Researcher: The target is a bacterial ERCC4 domain-containing protein: MAGKSIEPPVIVIDSREQRPYDFPGAIVKGIPSGDYSLLGFENQVAVERKSKEDAYASLGAGRVRFEKELERLSKLDYAAIVIESTLEEFLEAPAFTRMNPKAAVNSIIAWSVKYRVCVFFAGNRRLGRNLTLRLLEKFWKYNREESSCS

The starting minibinder is: MLIIDKVYSVEKLDDKALQKIFDEVLDILEKYRKSVSWSFIFFGDDGGNRLYVTLVFSNEDYDN

This is the structural model for those sequences.
């Protein structure tokens, strides 16, 4: 196999991500938007990771700050929010909030429309990690191959 | 509104199986997401060897 010159995608983990997914070969640095991106594509693709608790906090006290983040994400070619919860689990609000869970989901839908981001209720952290990895790998494949032959 | 339901049955729902499943799911998402106002993807799992995926594509306005 003569593939030594083939460069794999390099995942970038935002420096503020406290408990990052374990991606082999990933680097840590500040990125303009989101929690995960690709080296050389930081202004084109991002994944925003949210636990259920983080999502509800962003819908409440953190709303203004997160909407500014969503504005930044809206300028990317591809932006996704990966929520580490099933929809069923998400409909059980955390104890720290009195927010109606159906209203919470409706707000997330409104954000998806307004800021043109895809939303995944990925089920759990493991599924969220695998989804994030595959999303970034596919973006890289489609965006690096402009000069590739079939 | 377009709703696509998939059920993936595998002998073991390991990372290799998930990569194959998400490859297909993301291809479906790419096919429809740019022609609609919003897309939601829901994963459900039965604690075993099945992964349930629902993709929702809609032009309905949810601005209140």
């Amino acid at each position: 196999m003569a593939g030594k010159s083939i460069e794999p995608p390099v995942i970038v983990i935002d420096s503020r991500e406290q408990r990052p997914y374990d991606f082999p070969g990933a680097i840590v640095k500040g990125i303009p938007s989101g929690d995960y991106s690709l080296l050389g594509f930081e202004n084109q693709v991002a994944v925003e990771r949210k636990s259920k608790e983080d999502a509800y906090a962003s819908l409440g006290a953190g709303r203004v700050r997160f909407e500014k983040e969503l504005e930044r994400l809206s300028k990317l070619d591809y932006a996704a929010i990966v929520i580490e919860s099933t929809l069923e689990e998400f409909l059980e609000a955390p104890a720290f909030t009195r927010m109606n869970p159906k209203a919470a989901v409706n707000s997330i839908i409104a954000w998806s429309v307004k800021y043109r981001v895809c939303v995944f209720f990925a089920g759990n952290r493991r599924l969220g990690r695998n989804l994030t990895l595959r999303l970034l790998e596919k973006f890289w494949k489609y965006n690096r191959e402009e000069s590739s032959c079939s | 509104m377009l709703i696509i339901d998939k059920v993936y049955s595998v002998e073991k729902l390991d990372d290799k199986a998930l990569q194959k499943i998400f490859d297909e799911v993301l291809d479906i998402l790419e096919k429809y997401r740019k022609s609609v106002s919003w897309s939601f993807i829901f994963f459900g799992d039965d604690g075993g060897n099945r992964l349930y995926v629902t993709l929702v594509f809609s032009n309905e306005d949810y601005d209140n």

All structures and binding changes here are computed predictions, not laboratory measurements.

The first mutant is F22W. In the binder's helix, Phe22 rests against target Leu127, Asn130, Leu131 and Arg134. Is the substitution neutral for binding?

Modeller: No, it is predicted to be highly detrimental. The mutant has no reliable placement on the target, perhaps because tryptophan is too large for the space phenylalanine fills.

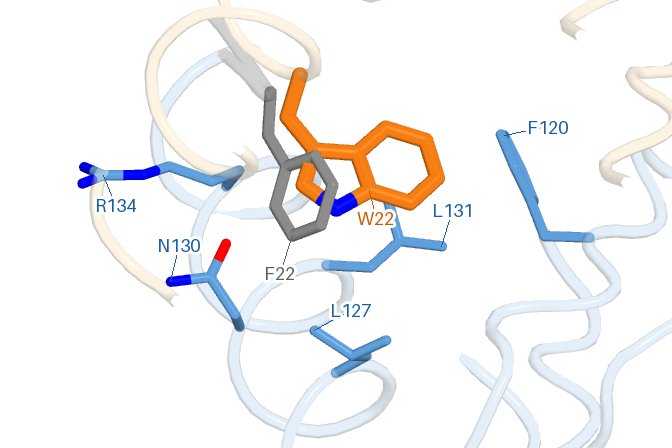
F22W beside target Leu127, Asn130, Leu131 and Arg134, with the old side chain gray, the new one orange and target residues blue. Only one of the repeated predictions is pictured each time, with dashes for its possible hydrogen bonds; the description keeps to bonds found in a majority of the models.

Researcher: Trp38, on the binder's second strand, touches target Ile109 and Val113. Does W38I improve recognition?

Modeller: No, predicted recognition worsens. The binding arrangement becomes uncertain; isoleucine probably covers this nonpolar patch less well than the broad indole ring.

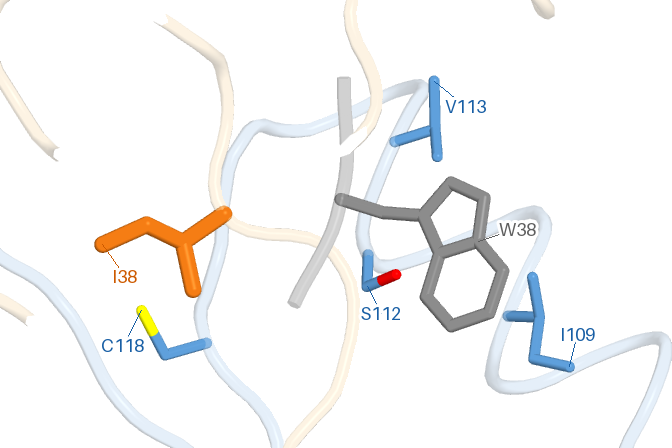
W38I with target Ile109, Ser112 and Val113.

Researcher: The backbone of binder loop residue Leu13 hydrogen-bonds to target Arg126. Would L13I leave binding unaffected?

Modeller: No, binding is expected to drop, and no dependable pose emerges. A backbone bond does not explain a side-chain preference, though branching nearer the backbone might alter the loop's shape.

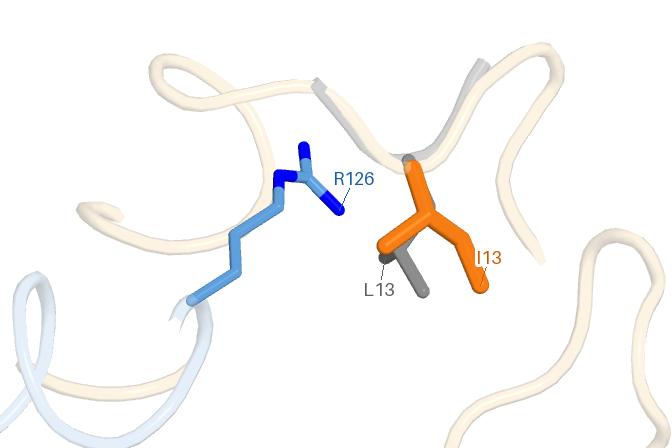
L13I with target Arg126.

Researcher: Gly44, on the binder's second strand, makes no lasting contact with the target. Does binding rise after G44K?

Modeller: Yes, predicted binding rises sharply, and this mutant becomes the running best. Lys44 lies against target Thr86. Its positive charge may also suit the target's nearby Glu88, although no salt bridge is modelled.

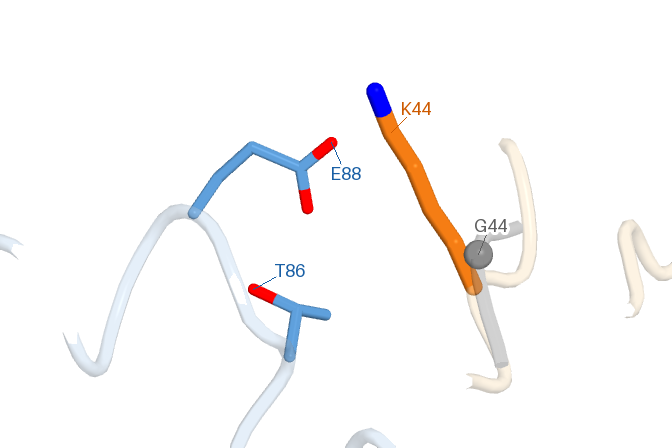
G44K with target Thr86 and Glu88.

Researcher: K44A shortens that lysine, which touches target Thr86, to alanine. Is that a neutral change?

Modeller: No, it carries a large predicted penalty. Ala44 only grazes Thr86, suggesting that simply replacing a flexible glycine is insufficient and that reach or charge matters.

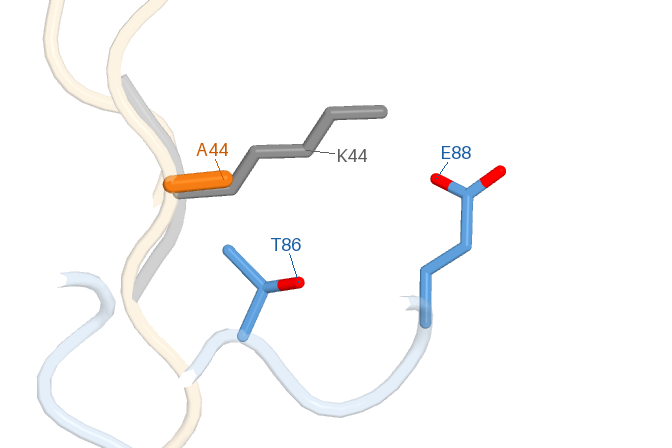
K44A with target Thr86 and Glu88.

Researcher: K44M swaps the same lysine beside target Thr86 for a long, uncharged side chain. Is recognition better?

Modeller: No, modelled recognition is far worse, so Lys44 stays. Methionine finds no consistent contact. Length alone seems inadequate, which points to lysine's charged tip.

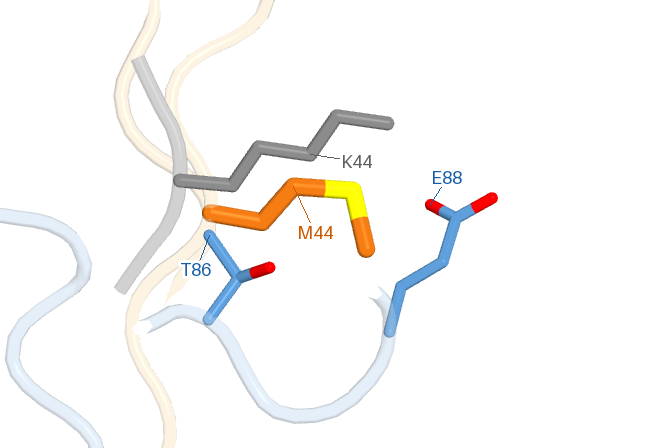
K44M with target Thr86 and Glu88.

Researcher: Binder Ile41 pairs its strand backbone with target Val119 and Phe121 and leans on Phe120. Is binding unaffected by I41W?

Modeller: No, computed binding drops steeply, with no trustworthy pose. The bulky ring may keep the strands from coming close enough to hydrogen-bond.

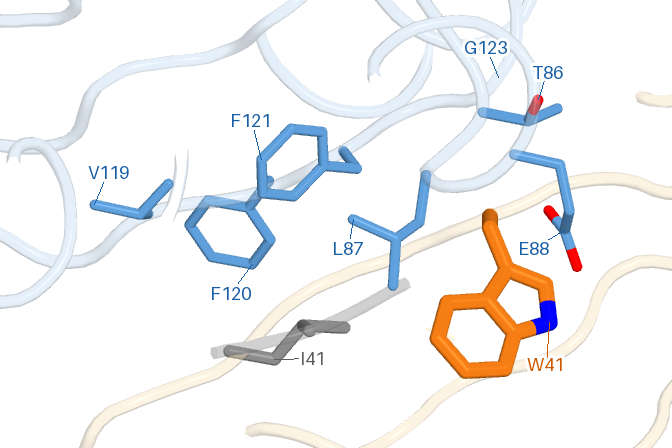
I41W overlaid on the earlier design's pose, with target Val119, Phe120 and Phe121.

Researcher: Leu51, on the binder's third strand, contacts target Leu127. Does L51E raise binding?

Modeller: No, predicted binding falls heavily, and the binder's position is unresolved. Burying a carboxylate against leucine would cost favorable interactions with water, and it might also disturb the binder's fold.

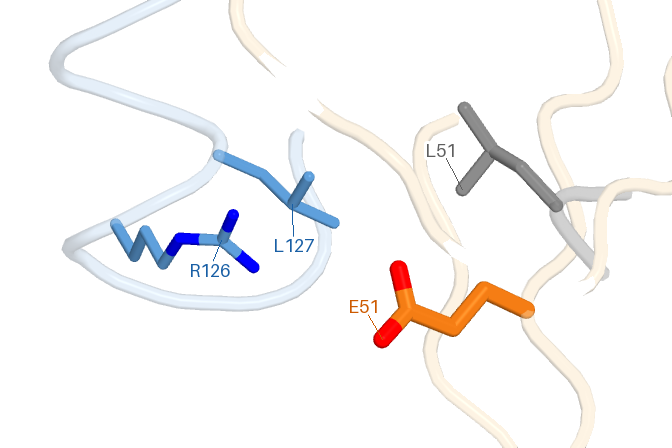
L51E overlaid on the earlier design's pose, with target Arg126 and Leu127.

Researcher: Gln19, in the binder's helix, hydrogen-bonds to the backbone and side chain of target Asn130 and touches Arg134. Is Q19K neutral?

Modeller: Yes, it is about neutral in the prediction and is not kept. Lys19 still touches Arg134, despite their like charges, but loses the Asn130 bonds. Elsewhere, binder Ser39 gains a backbone hydrogen bond with target Val119. That may compensate, or the glutamine's bonds may contribute little.

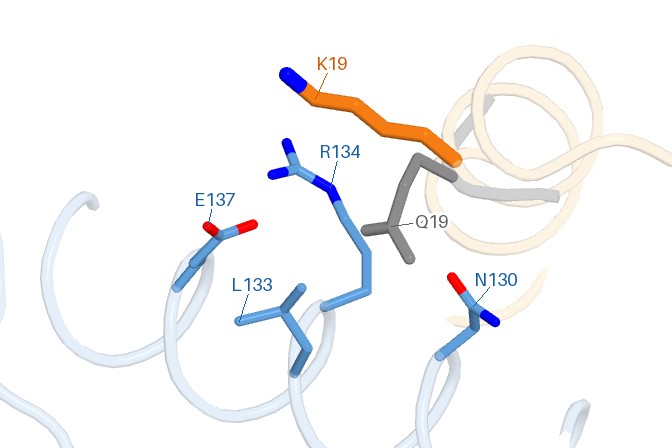
Q19K with target Asn130, Leu133, Arg134 and Glu137.

Researcher: Binder Leu13 still bonds through its backbone to target Arg126. With Lys44 present, does L13I improve recognition?

Modeller: No, predicted recognition worsens again. The Arg126 bond survives and the Ser39 bond to target Val119 appears, while binder Lys44 leaves target Thr86. The contacts at the loop itself do not explain the decline.

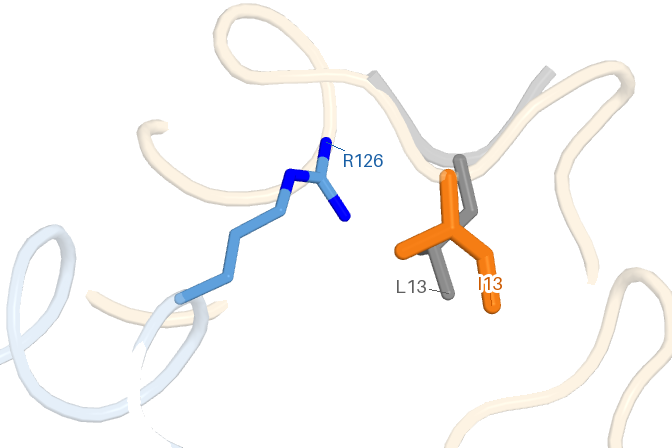
L13I in the Lys44 design, with target Arg126.

Researcher: Q19Y replaces the binder glutamine that bonds to target Asn130 and touches Arg134. Would binding stay the same?

Modeller: Yes, expected binding is essentially unchanged, so the running best keeps Gln19. Tyrosine lies against Arg134 and hydrogen-bonds to it. Binder Arg33 gains contacts with target Asp77 and Cys118, and binder Ser39 pairs with target Val119. The Lys44 contact with target Thr86 disappears, so that contact alone may not explain lysine's benefit.

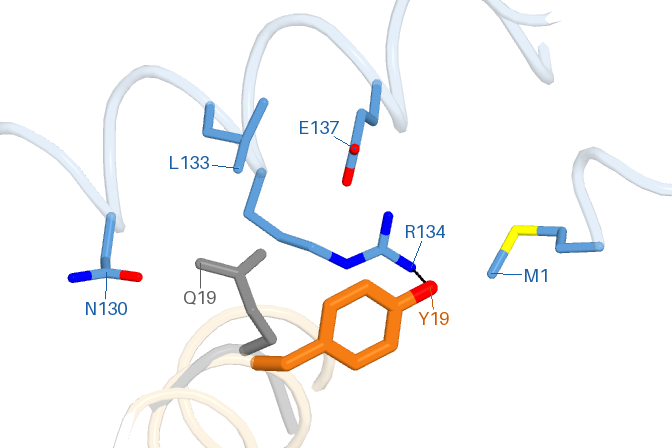
Q19Y with target Asn130, Leu133, Arg134 and Glu137.

Researcher: Phe43, on the binder's second strand, nestles against target Phe120, Ala122 and Leu131 and pairs backbones with Phe121. Does binding increase with F43Q?

Modeller: No, it is predicted to fall a long way. No convincing complex emerges, probably because a polar amide suits this hydrophobic surface poorly.

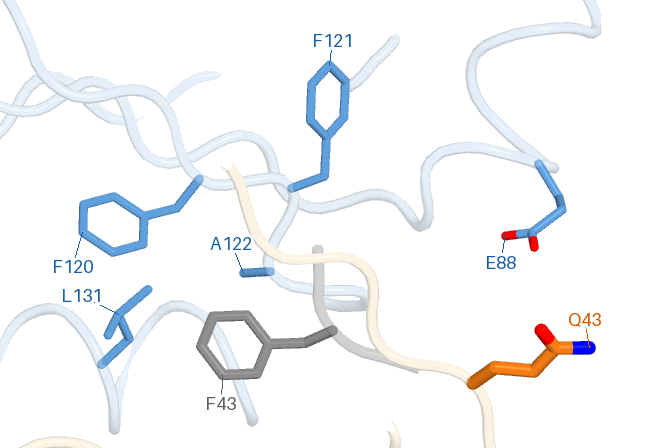
F43Q overlaid on the earlier design's pose, with target Phe120, Phe121, Ala122 and Leu131.

Researcher: Leu18, in the binder's helix, meets target Leu127 and Asn130. Is L18F neutral as far as binding goes?

Modeller: No, the computed effect is strongly detrimental, and the binder cannot be placed reliably. Both residues are hydrophobic, so the ring's size or shape is the likely problem.

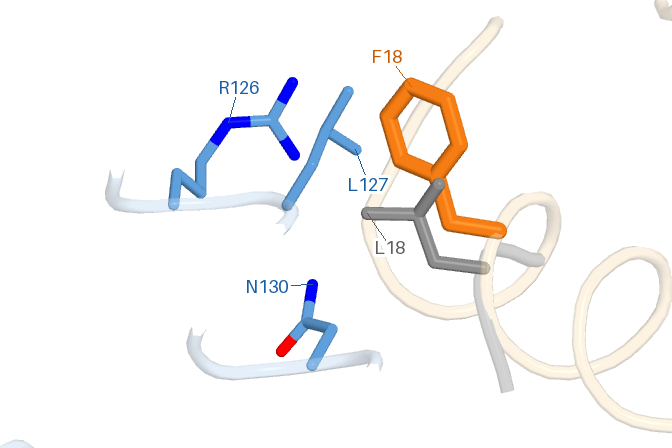
L18F with target Arg126, Leu127 and Asn130.

Researcher: Further along the binder's helix, Arg33 lies against target Tyr78. Does R33M give better recognition?

Modeller: No, predicted recognition is much poorer. Met33 loses Tyr78 and merely brushes target Cys118. Arginine's reach and flat, charged end may suit the aromatic ring better.

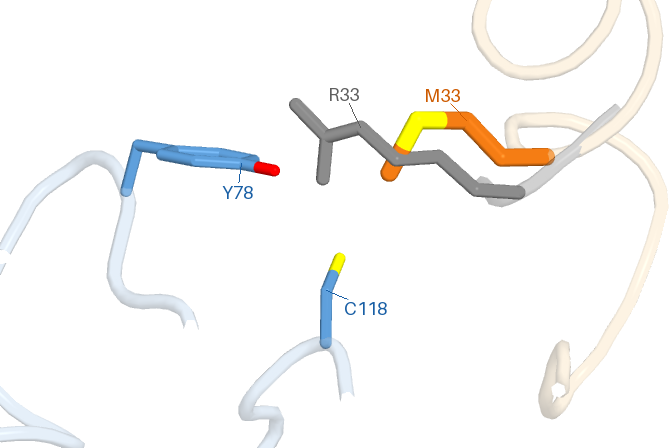
R33M with target Tyr78 and Cys118.

Researcher: Binder Phe43 touches target Phe120, Ala122 and Leu131 and bonds to the Phe121 backbone. Would F43I leave binding unaffected?

Modeller: No, binding is predicted to rise, making this the running best. Ile43 keeps the Phe121 bond and the Ala122 contact but gives up Phe120 and Leu131. Binder Ser39 pairs with target Val119, while binder Arg33 touches target Cys118 and bonds to the Asp77 backbone. Those gains also accompany the neutral Q19Y, so they are an incomplete explanation. Isoleucine may help by favoring strand geometry while remaining nonpolar.

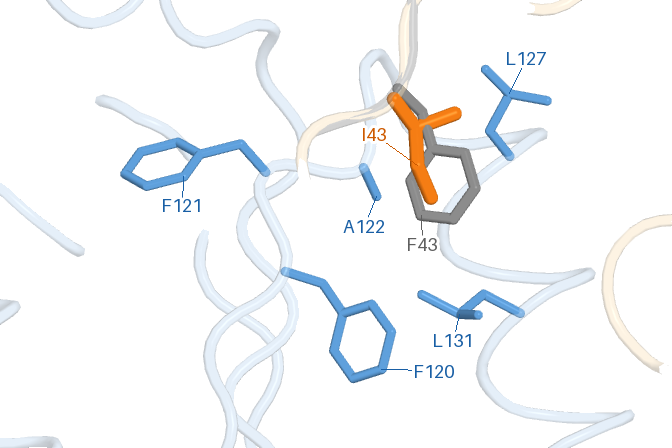
F43I with target Phe120, Phe121, Ala122 and Leu131.

Researcher: In that design, Leu29 of the binder's helix contacts target Tyr78, Cys118 and Phe120. Does binding go up after L29H?

Modeller: No, modelled binding falls sharply. His29 holds no stable contact with the target, and the binder shifts. Its Asp23 stops packing against target Lys138, and its Arg33 and Ser39 lose their bonds to the target backbone. A polar ring probably fits this largely nonpolar patch badly.

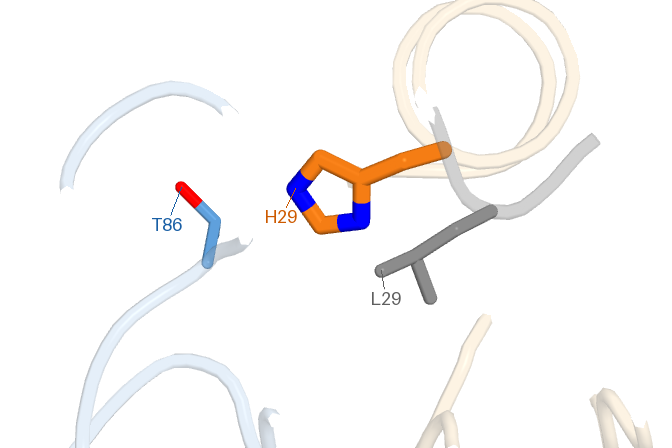
L29H with target Thr86, the earlier binder overlaid on the new pose.

Researcher: Which design is best overall?

Modeller: The one carrying G44K and F43I, which has a confidently modelled interface and is predicted to bind far better than the start: MLIIDKVYSVEKLDDKALQKIFDEVLDILEKYRKSVSWSFIFIKDDGGNRLYVTLVFSNEDYDN

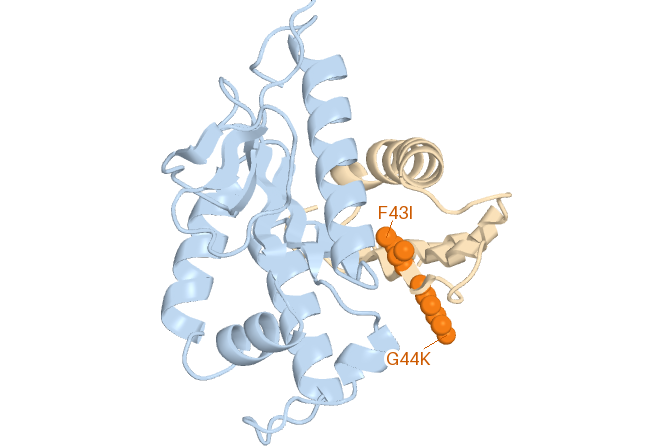
The whole final complex, with the target pale blue, the binder pale orange and the side chains from F43I and G44K as orange spheres.

Researcher: What does this target want from a binder?

Modeller: The predictions favor a binder strand that pairs with target Val119 and Phe121 through Ser39, Ile41 and Ile43. Along it, they favor a broad ring at 38, compact hydrophobic side chains at 41 and 43, and lysine at 44 over glycine, alanine or methionine. Binder Phe40 and Phe42 add nonpolar contacts, though neither is varied here.

Beside the strand, binder Leu18, Phe22, Leu26, Leu29 and Leu51 cover the hydrophobic surface around target Phe120, Leu127 and Leu131, and binder Arg33 reaches target Tyr78. The binder's Asp15, Asp23 and Asp27, also unvaried, form salt bridges with the target's basic Arg126, Arg134 and Lys138. Binder position 19 tolerates lysine or tyrosine.

In the binder, the predictions argue against extra bulk at 18, 22 or 41, polar or charged residues at 29, 43 or 51, methionine at 33, and isoleucine at 13 or 38.